# Side-chain swaps in a nanobody against a Bacillales rRNA methyltransferase

The starting design is a 115-residue nanobody with no reliably predicted position on its target, an rRNA methyltransferase from Bacillales. All structures and binding effects described here are computed, not measured.

Target sequence: MWIKGNGRLISITDESRVKFRTNISKSILDQLNKLAIENNTHVNYLIESGLVAVLSEGFISYNKELRPKDRVQYKTTYDKDLLENVKQFAKQHGLFINDVIEYSVKHINLENIKNSAYRNRVE

Starting nanobody: QLQLVESGGGLVQAGGSMRLSCAASRNIRTLRIGWHRQAPGKQRELVAKIGFVTAKYADSVKGRFTISRDNTKNTVYLQMNSLKVEDTAVYYCAAFLFLTGSEYWGQGTQVTVSS

The predicted pose of the binder on its target:
Amino acid sequence: MWIKGNGRLISITDESRVKFRTNISKSILDQLNKLAIENNTHVNYLIESGLVAVLSEGFISYNKELRPKDRVQYKTTYDKDLLENVKQFAKQHGLFINDVIEYSVKHINLENIKNSAYRNRVE
Amino acid sequence: QLQLVESGGGLVQAGGSMRLSCAASRNIRTLRIGWHRQAPGKQRELVAKIGFVTAKYADSVKGRFTISRDNTKNTVYLQMNSLKVEDTAVYYCAAFLFLTGSEYWGQGTQVTVSS
């Protein structure tokens, strides 16, 4: 349902999300799992917070020679438009998508991050 | 709370140009912002949206409309060229907050293209 003007729409299902598989450092994923538990949130929301920060700054200083050697398959959902922007950002910088994701972890902002309660809001 | 205010609408002859502005009440750097339109008797449709590095357009406006953003002025623009009578509609600015999932809408501005 849409409300004209200054109204807000809240959905219990985020229909703009897409599944995406990539390979991510296991060490980084372990750190993210711990952080997700500590903050009552999910790993993909943490990753998205970092991605928004990196993309809004428009800068990445990535050392390809220091790519982790412990990458494992990781599949989760992302906002479709955000992922599209990440793909283009990676291309502009000559990087893989997982390079950008791993880089973004140090830029995660925990304020206003989506959590389990966010998913339970029903309109 | 995010407020969006559209401006720049009005009457224009077919083939003419017009620029719409969407001023936001706060920093837009982390937002996806888009323009939608609704013609009389029709459903609202996406016209254009702009994220961090990509812009996307409806097929009906590609090559004629350009969306842009000025983060220092917290403003998004829609440049409309080669206007057609079928572009007549109320144009709405909308913003999506990635981190909260919230969506905000302006009240709209009328664009009328006369033949």

Residues are numbered sequentially along each chain, not by an antibody scheme. Each step swaps residues in the binding loops (CDR1, CDR2 and CDR3) of the incumbent, the best design so far.

## Step 1: K49Y + L99I

Within the binder, the K49Y + L99I change decreases predicted affinity for the target. It removes a positive charge from CDR2 and moves a side-chain branch in CDR3. Neither design docks convincingly, so contacts cannot explain the drop. The starting design remains the incumbent.

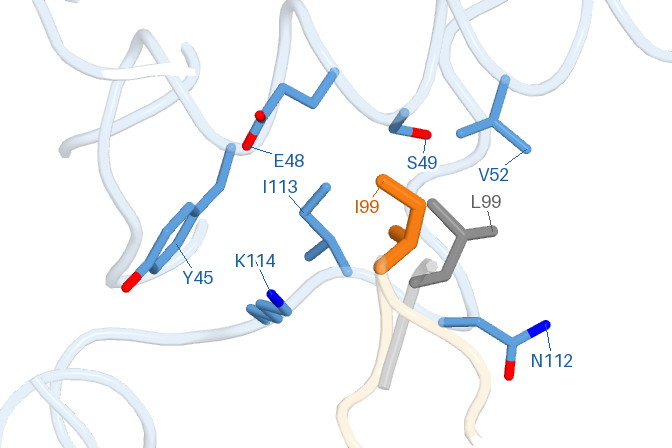
L99I, with the old side chain gray and the new one orange, among blue target residues including Glu48, Ser49 and Val52. In every panel, a dashed line is a polar contact in that particular model; a bond that most other predictions lack is treated as absent in the text.

## Step 2: L31F + T100S

With L31F + T100S, the binder is predicted to bind the target less avidly. CDR1 gains an aromatic ring and CDR3 loses a methyl group. The binder's placement stays uncertain, leaving the cause unknown, and both swaps are dropped.

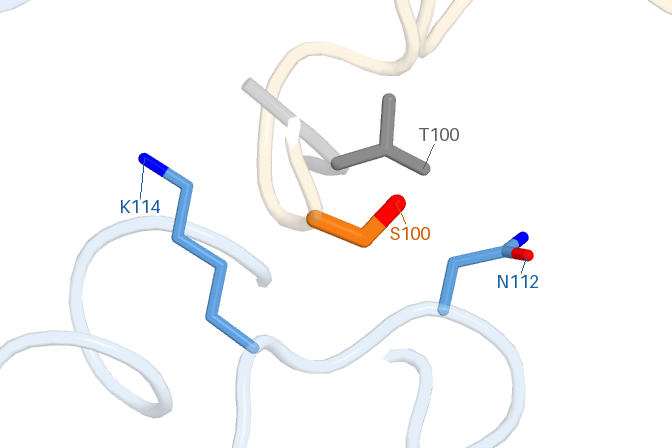
T100S beside target Asn112 and Lys114.

## Step 3: K49Q + Y104T

As modelled, K49Q + Y104T is a loss for binding. A neutral amide replaces the CDR2 lysine, and a small polar residue replaces a CDR3 tyrosine. There is still no dependable interface to interpret, and the incumbent stands.

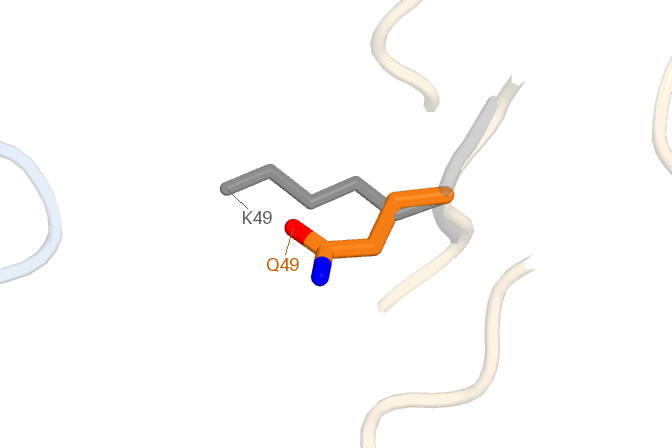
K49Q, with the old binder laid onto the new pose and no target residue near enough to draw.

## Step 4: F52M + G101W

Given F52M + G101W, the variant is expected to fall short of the incumbent in binding the target. A CDR2 ring becomes a flexible chain, while a CDR3 glycine becomes bulky tryptophan. Without a settled pose the reason is unclear, and neither swap is kept.

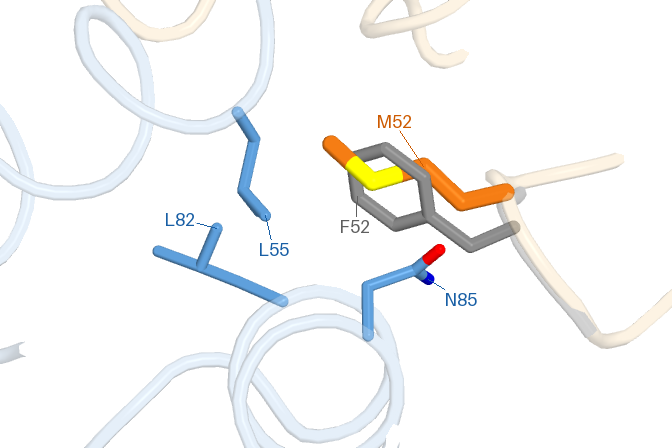
F52M near target Leu55, Leu82 and Asn85, with the old binder laid onto the new pose.

## Step 5: V53I + T54V

The V53I + T54V change greatly increases the binder's predicted affinity. A well-defined pose now appears, with CDR2 against a target helix. The backbones of Ile53 and Val54 both hydrogen-bond to target Asn85. Ile53 rests against target Gln88, Phe89 and Gln92, and Val54 against Asn85 and Gln88.

Isoleucine adds a carbon, and valine puts a methyl where threonine has a hydroxyl. The extra nonpolar surface plausibly suits the target's phenyl ring and the carbon stems of its glutamines. The swaps share the credit, and both enter the new incumbent.

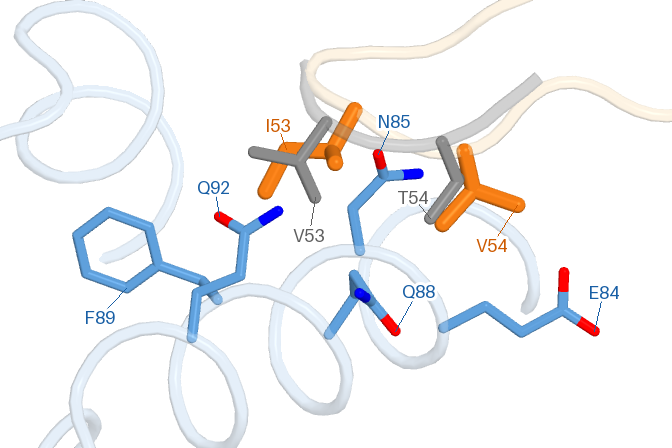
V53I + T54V beside target Glu84, Asn85, Gln88, Phe89 and Gln92.

## Step 6: R32N + F98T

With R32N + F98T, the binder is expected to bind far less avidly. In the incumbent, Arg32 of CDR1 forms a salt bridge with target Asp81, and Phe98 of CDR3 lies against target Val52, Asp79 and Leu82. The shorter replacements supply neither the charge nor the ring, and the pose becomes uncertain. Either loss could be responsible, and both original residues stay.

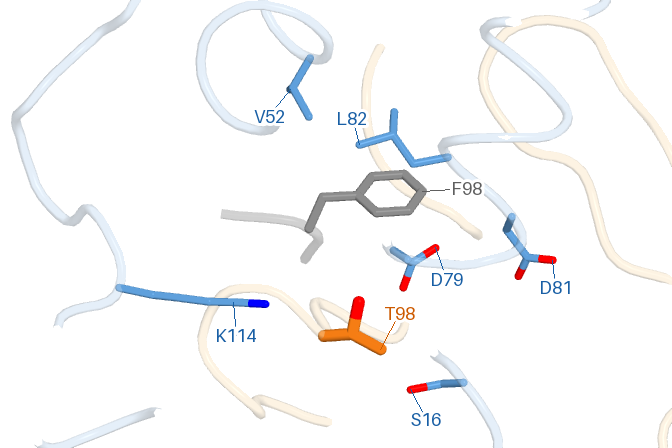
F98T near target Val52, Asp79, Asp81 and Leu82, with the variant laid onto the earlier pose.

## Step 7: F52L + K56P

By prediction, F52L + K56P is a large loss for binding. The binder's Phe52 nestles among target Val52, Leu55, Ser56, Leu82 and Asn85, with a backbone hydrogen bond to Asn85. Its Lys56 forms a salt bridge with target Glu84.

Leucine may underfill that largely hydrophobic patch, while proline removes the charge and constrains the CDR2 backbone. The variant has no reliable placement and is set aside.

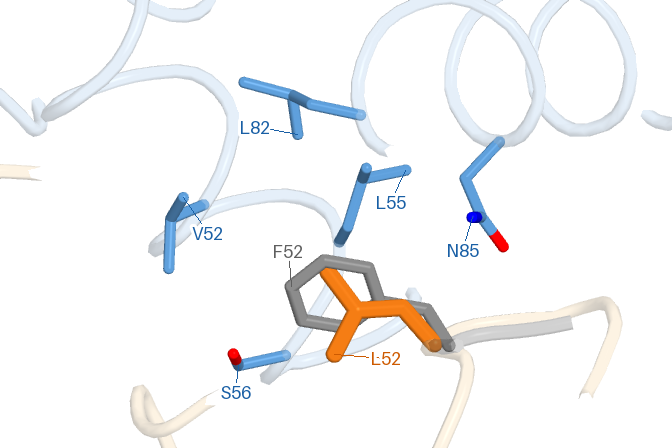
F52L among target Val52, Leu55, Ser56, Leu82 and Asn85.

## Step 8: K49N + F52M

Given K49N + F52M, binding is expected to fall far short of the incumbent's. Asparagine gives up the salt bridge from binder Lys49 to target Asp81. Methionine keeps position 52 hydrophobic but lacks a flat, rigid face. Both may contribute to the loss of a defined pose, and neither is carried forward.

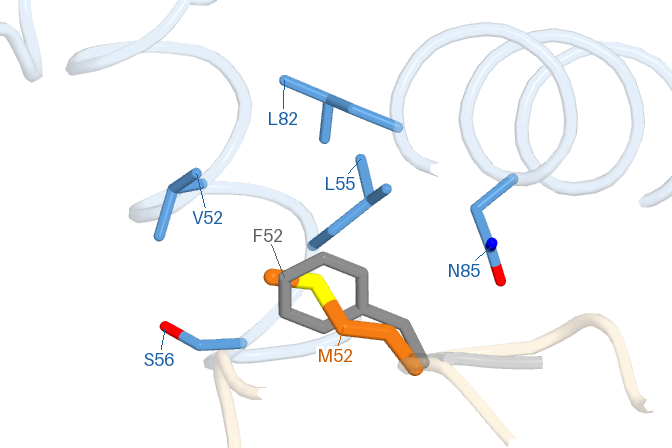
F52M near target Val52, Leu55 and Leu82, with the variant laid onto the earlier pose.

## Step 9: V54T + F96Y

Within the binder, V54T + F96Y sharply decreases computed affinity. Thr54 keeps the backbone hydrogen bond to target Asn85 and adds another bond to it, but loses valine's packing against Asn85 and Gln88. In CDR3, Tyr96 reaches target Thr13, whereas Phe96 has no consistent partner.

Nonpolar fit at position 54 may matter more than an extra hydrogen bond, although the tyrosine could also be at fault. The incumbent is unchanged.

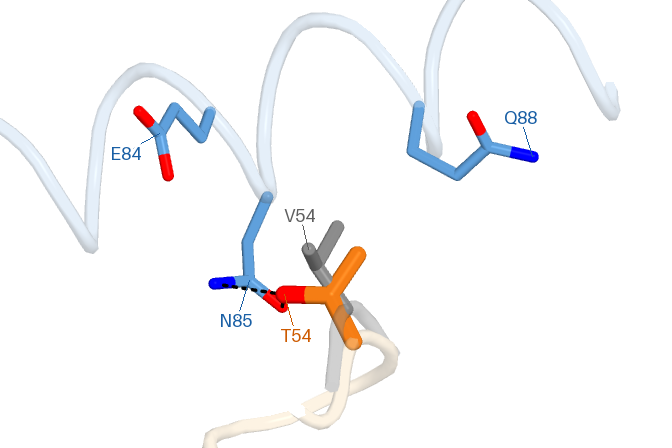
V54T beside target Glu84, Asn85 and Gln88.

## Step 10: F52Q + T100Y

With F52Q + T100Y, the modelled binder holds the target far less avidly. Glutamine offers a polar amide to the patch formed by target Val52, Leu55 and Leu82. Tyrosine adds bulk to CDR3, where Thr100 only grazes target Lys114 and Tyr118. Either mismatch could explain why the variant no longer docks clearly, and it is discarded.

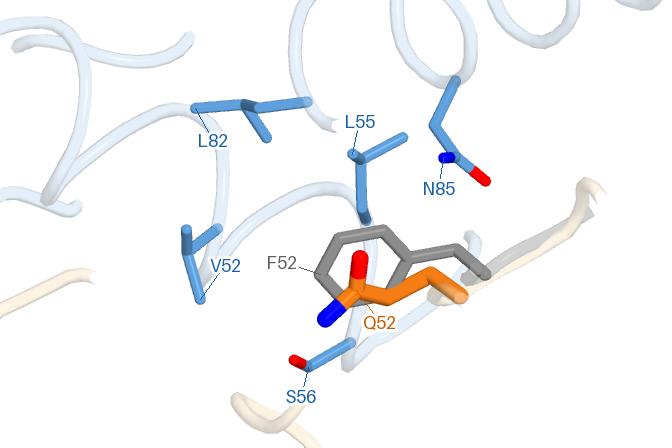
F52Q among target Val52, Leu55, Ser56, Leu82 and Asn85.

## Step 11: F96I + S102N

As computed, F96I + S102N is a gain for binding. Neither original CDR3 residue touches the target consistently. Ile96 now meets target Met1, while Asn102 remains without a partner. Nearby, binder Leu99 gains contact with target Glu48, and binder Phe98 loses contact with Asp79.

These shifts suggest a resettling of the loop that cannot be assigned to one swap. Both join the incumbent.

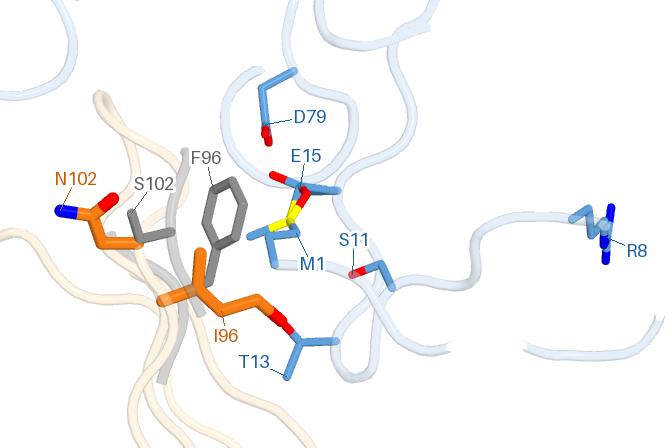
F96I + S102N with target residues including Met1, Thr13, Glu15 and Asp79.

## Step 12: V54S

Given V54S, the variant is expected to bind far more weakly than the incumbent. Val54 lies against target Asn85 and Gln88 while its backbone bonds to Asn85, but with serine no dependable pose remains. This lone swap isolates the position: a small polar side chain probably cannot replace valine's branched, nonpolar surface. Val54 stays.

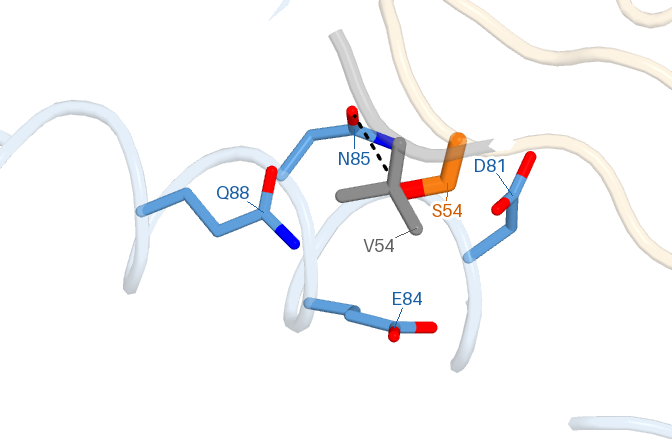
V54S beside target Asp81, Glu84, Asn85 and Gln88.

## Step 13: R29Y + T100M

The R29Y + T100M change greatly decreases predicted affinity. Arg29 of CDR1 merely brushes target Ser56, as binder Thr100 does Lys114 and Tyr118, yet replacing them leaves the pose unresolved. Such light contacts do not explain so large a drop. The incumbent keeps both residues.

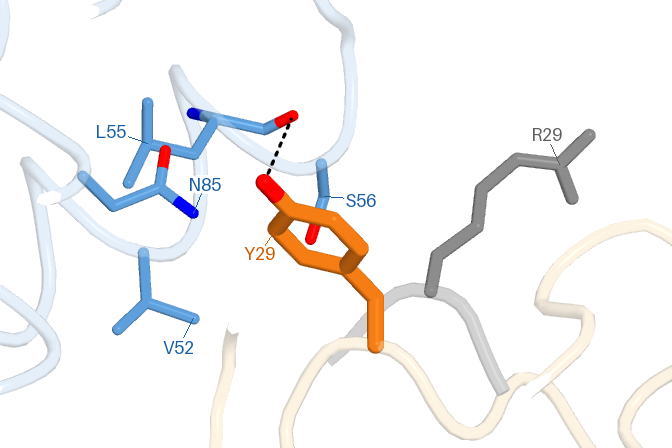
R29Y near target Val52, Leu55, Ser56 and Asn85.

## Step 14: L97D

With L97D, the binder is predicted to bind more avidly. Neither leucine nor aspartate makes lasting target contact here, but their CDR3 neighbors change partners. Ile96 gains target Glu15, while Phe98 regains target Asp79 and forms a backbone hydrogen bond to Lys114. In exchange, binder Leu99 leaves target Glu48 and Val52, and binder Arg32 loses a salt bridge to Asp79.

The benefit seems indirect, perhaps because aspartate tolerates solvent better and favors a different loop shape. Asp97 is carried forward.

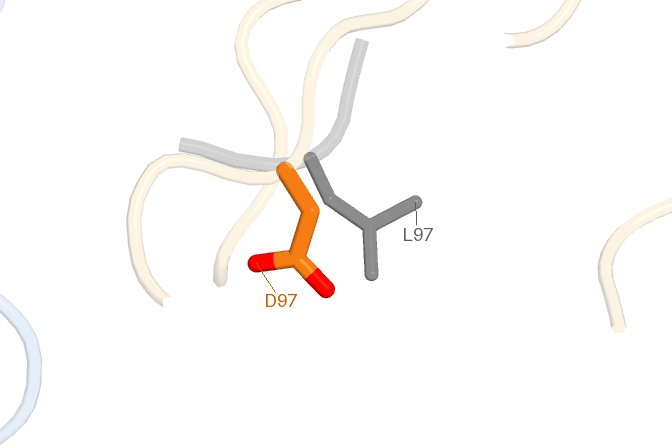
L97D, with no target residue near enough to draw.

## Step 15: I53L + G101Y

As modelled, I53L + G101Y is essentially a non-event for binding. Leu53 preserves isoleucine's backbone bond to target Asn85 and its packing against Gln88, Phe89 and Gln92, suggesting that either isomer fits.

Tyr101 trades glycine's backbone bond to target Arg121 for packing against Thr13 and Asp79 and hydrogen bonds to Arg17 and Asp79. Binder Arg32 recovers its bridge to Asp79, but it and Lys49 lose links to target Asp14, and Ile96 leaves target Glu15. Gains and losses may cancel, and the incumbent stands.

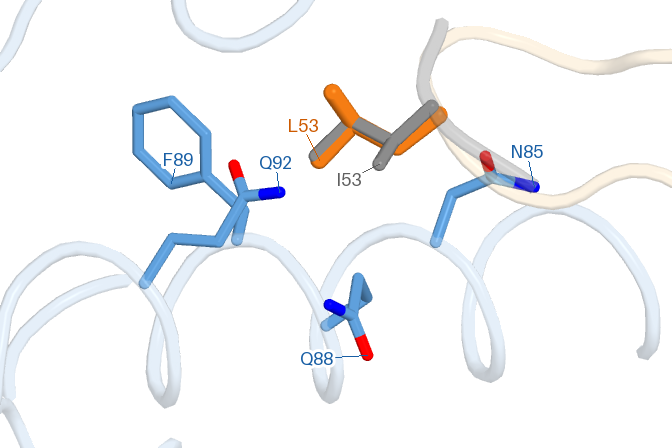
I53L beside target Asn85, Gln88, Phe89 and Gln92.

## Step 16: V54L + G101Q

Given V54L + G101Q, the variant is expected to fall short of the incumbent in binding. Leu54 retains valine's contacts and also reaches target Glu84. Gln101 loses the backbone bond to target Arg121 and only skims Asp79.

The pose shifts: binder Arg32 gains a bridge to target Asp79 but loses its packing against Asp81, and both it and Lys49 part from target Asp14. Added bulk at either site may displace the binder. Neither swap is kept.

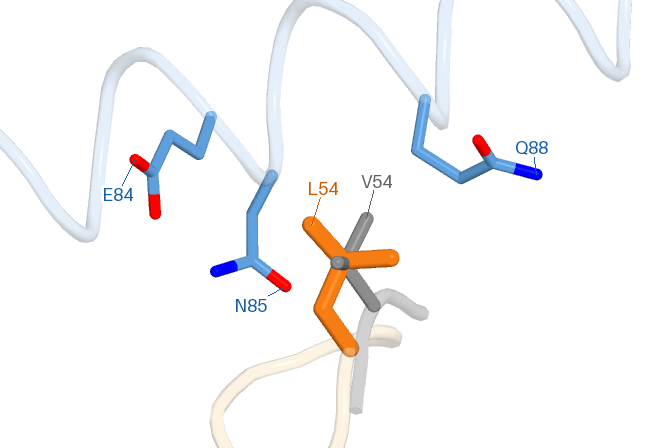
V54L beside target Glu84, Asn85 and Gln88.

## Step 17: F52N

Within the binder, F52N steeply decreases predicted affinity. Short, polar asparagine presumably cannot cover target Val52, Leu55 and Leu82 as the phenyl ring does, and the variant has no trustworthy pose. Unlike the earlier paired swaps, this one ties the loss to position 52 alone. Phe52 stays.

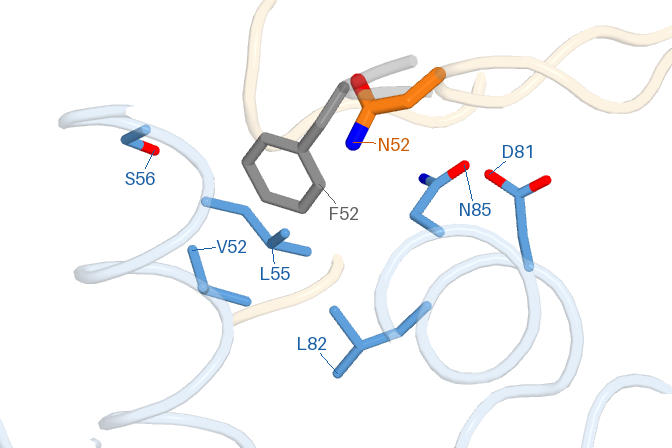
F52N among target residues including Val52, Leu55, Leu82 and Asn85.

## Step 18: I96F + E103D

With I96F + E103D, the binder is expected to bind more avidly. In the incumbent, Ile96 touches target Thr13 and Glu15, while Glu103 rests on target Thr13 and hydrogen-bonds to it and Ser11. The restored Phe96 and shorter Asp103 both lie against target Met1 instead. Binder Arg32 and Lys49 lose their links to target Asp14.

The contacts do not readily explain the gain, though CDR3 may fit the target's N-terminus better. Both swaps are kept. Opposite swaps at position 96 have each been part of a gain, so neither residue is shown to be superior by itself.

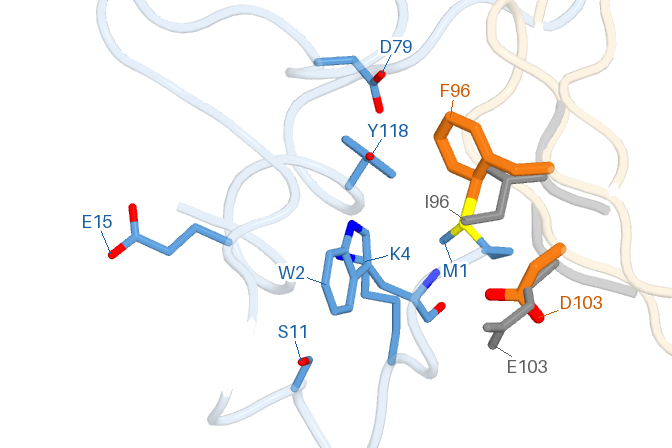
I96F + E103D with target residues including Met1, Trp2, Ser11 and Glu15.

## The resulting design: V53I + T54V + L97D + S102N + E103D

The best design overall comes from step 18. It has a confidently modelled interface and is predicted to bind far better than the start.

Final nanobody: QLQLVESGGGLVQAGGSMRLSCAASRNIRTLRIGWHRQAPGKQRELVAKIGFIVAKYADSVKGRFTISRDNTKNTVYLQMNSLKVEDTAVYYCAAFDFLTGNDYWGQGTQVTVSS

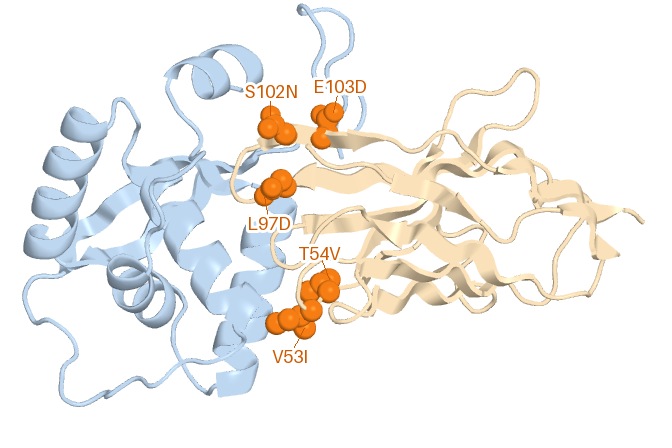
The final complex, with the target pale blue, the binder pale orange and side chains that differ from the start as orange spheres.

## What this target wants from a binder

The predictions favor a hydrophobic CDR2 whose backbone hydrogen-bonds to target Asn85. That means phenylalanine at binder position 52, isoleucine or perhaps leucine at 53, and compact valine at 54.

Around this core, they favor positive charges facing the target's acids: binder Arg32 and Lys49 against Asp81, and Lys56 against Glu84. In CDR3, aromatic Phe98 covers target Val52 and Leu82. These four binder residues are varied only in paired swaps, so their individual importance is less certain. Aspartate is preferred to leucine at position 97, apparently for its effect on the loop.

The predictions argue most directly against small polar residues at positions 52 and 54, and every variant lacking Phe52 fares worse. They also disfavor variants that remove the salt bridges to Asp81 and Glu84, and they give no assurance that an added hydrogen bond or a larger side chain will improve binding.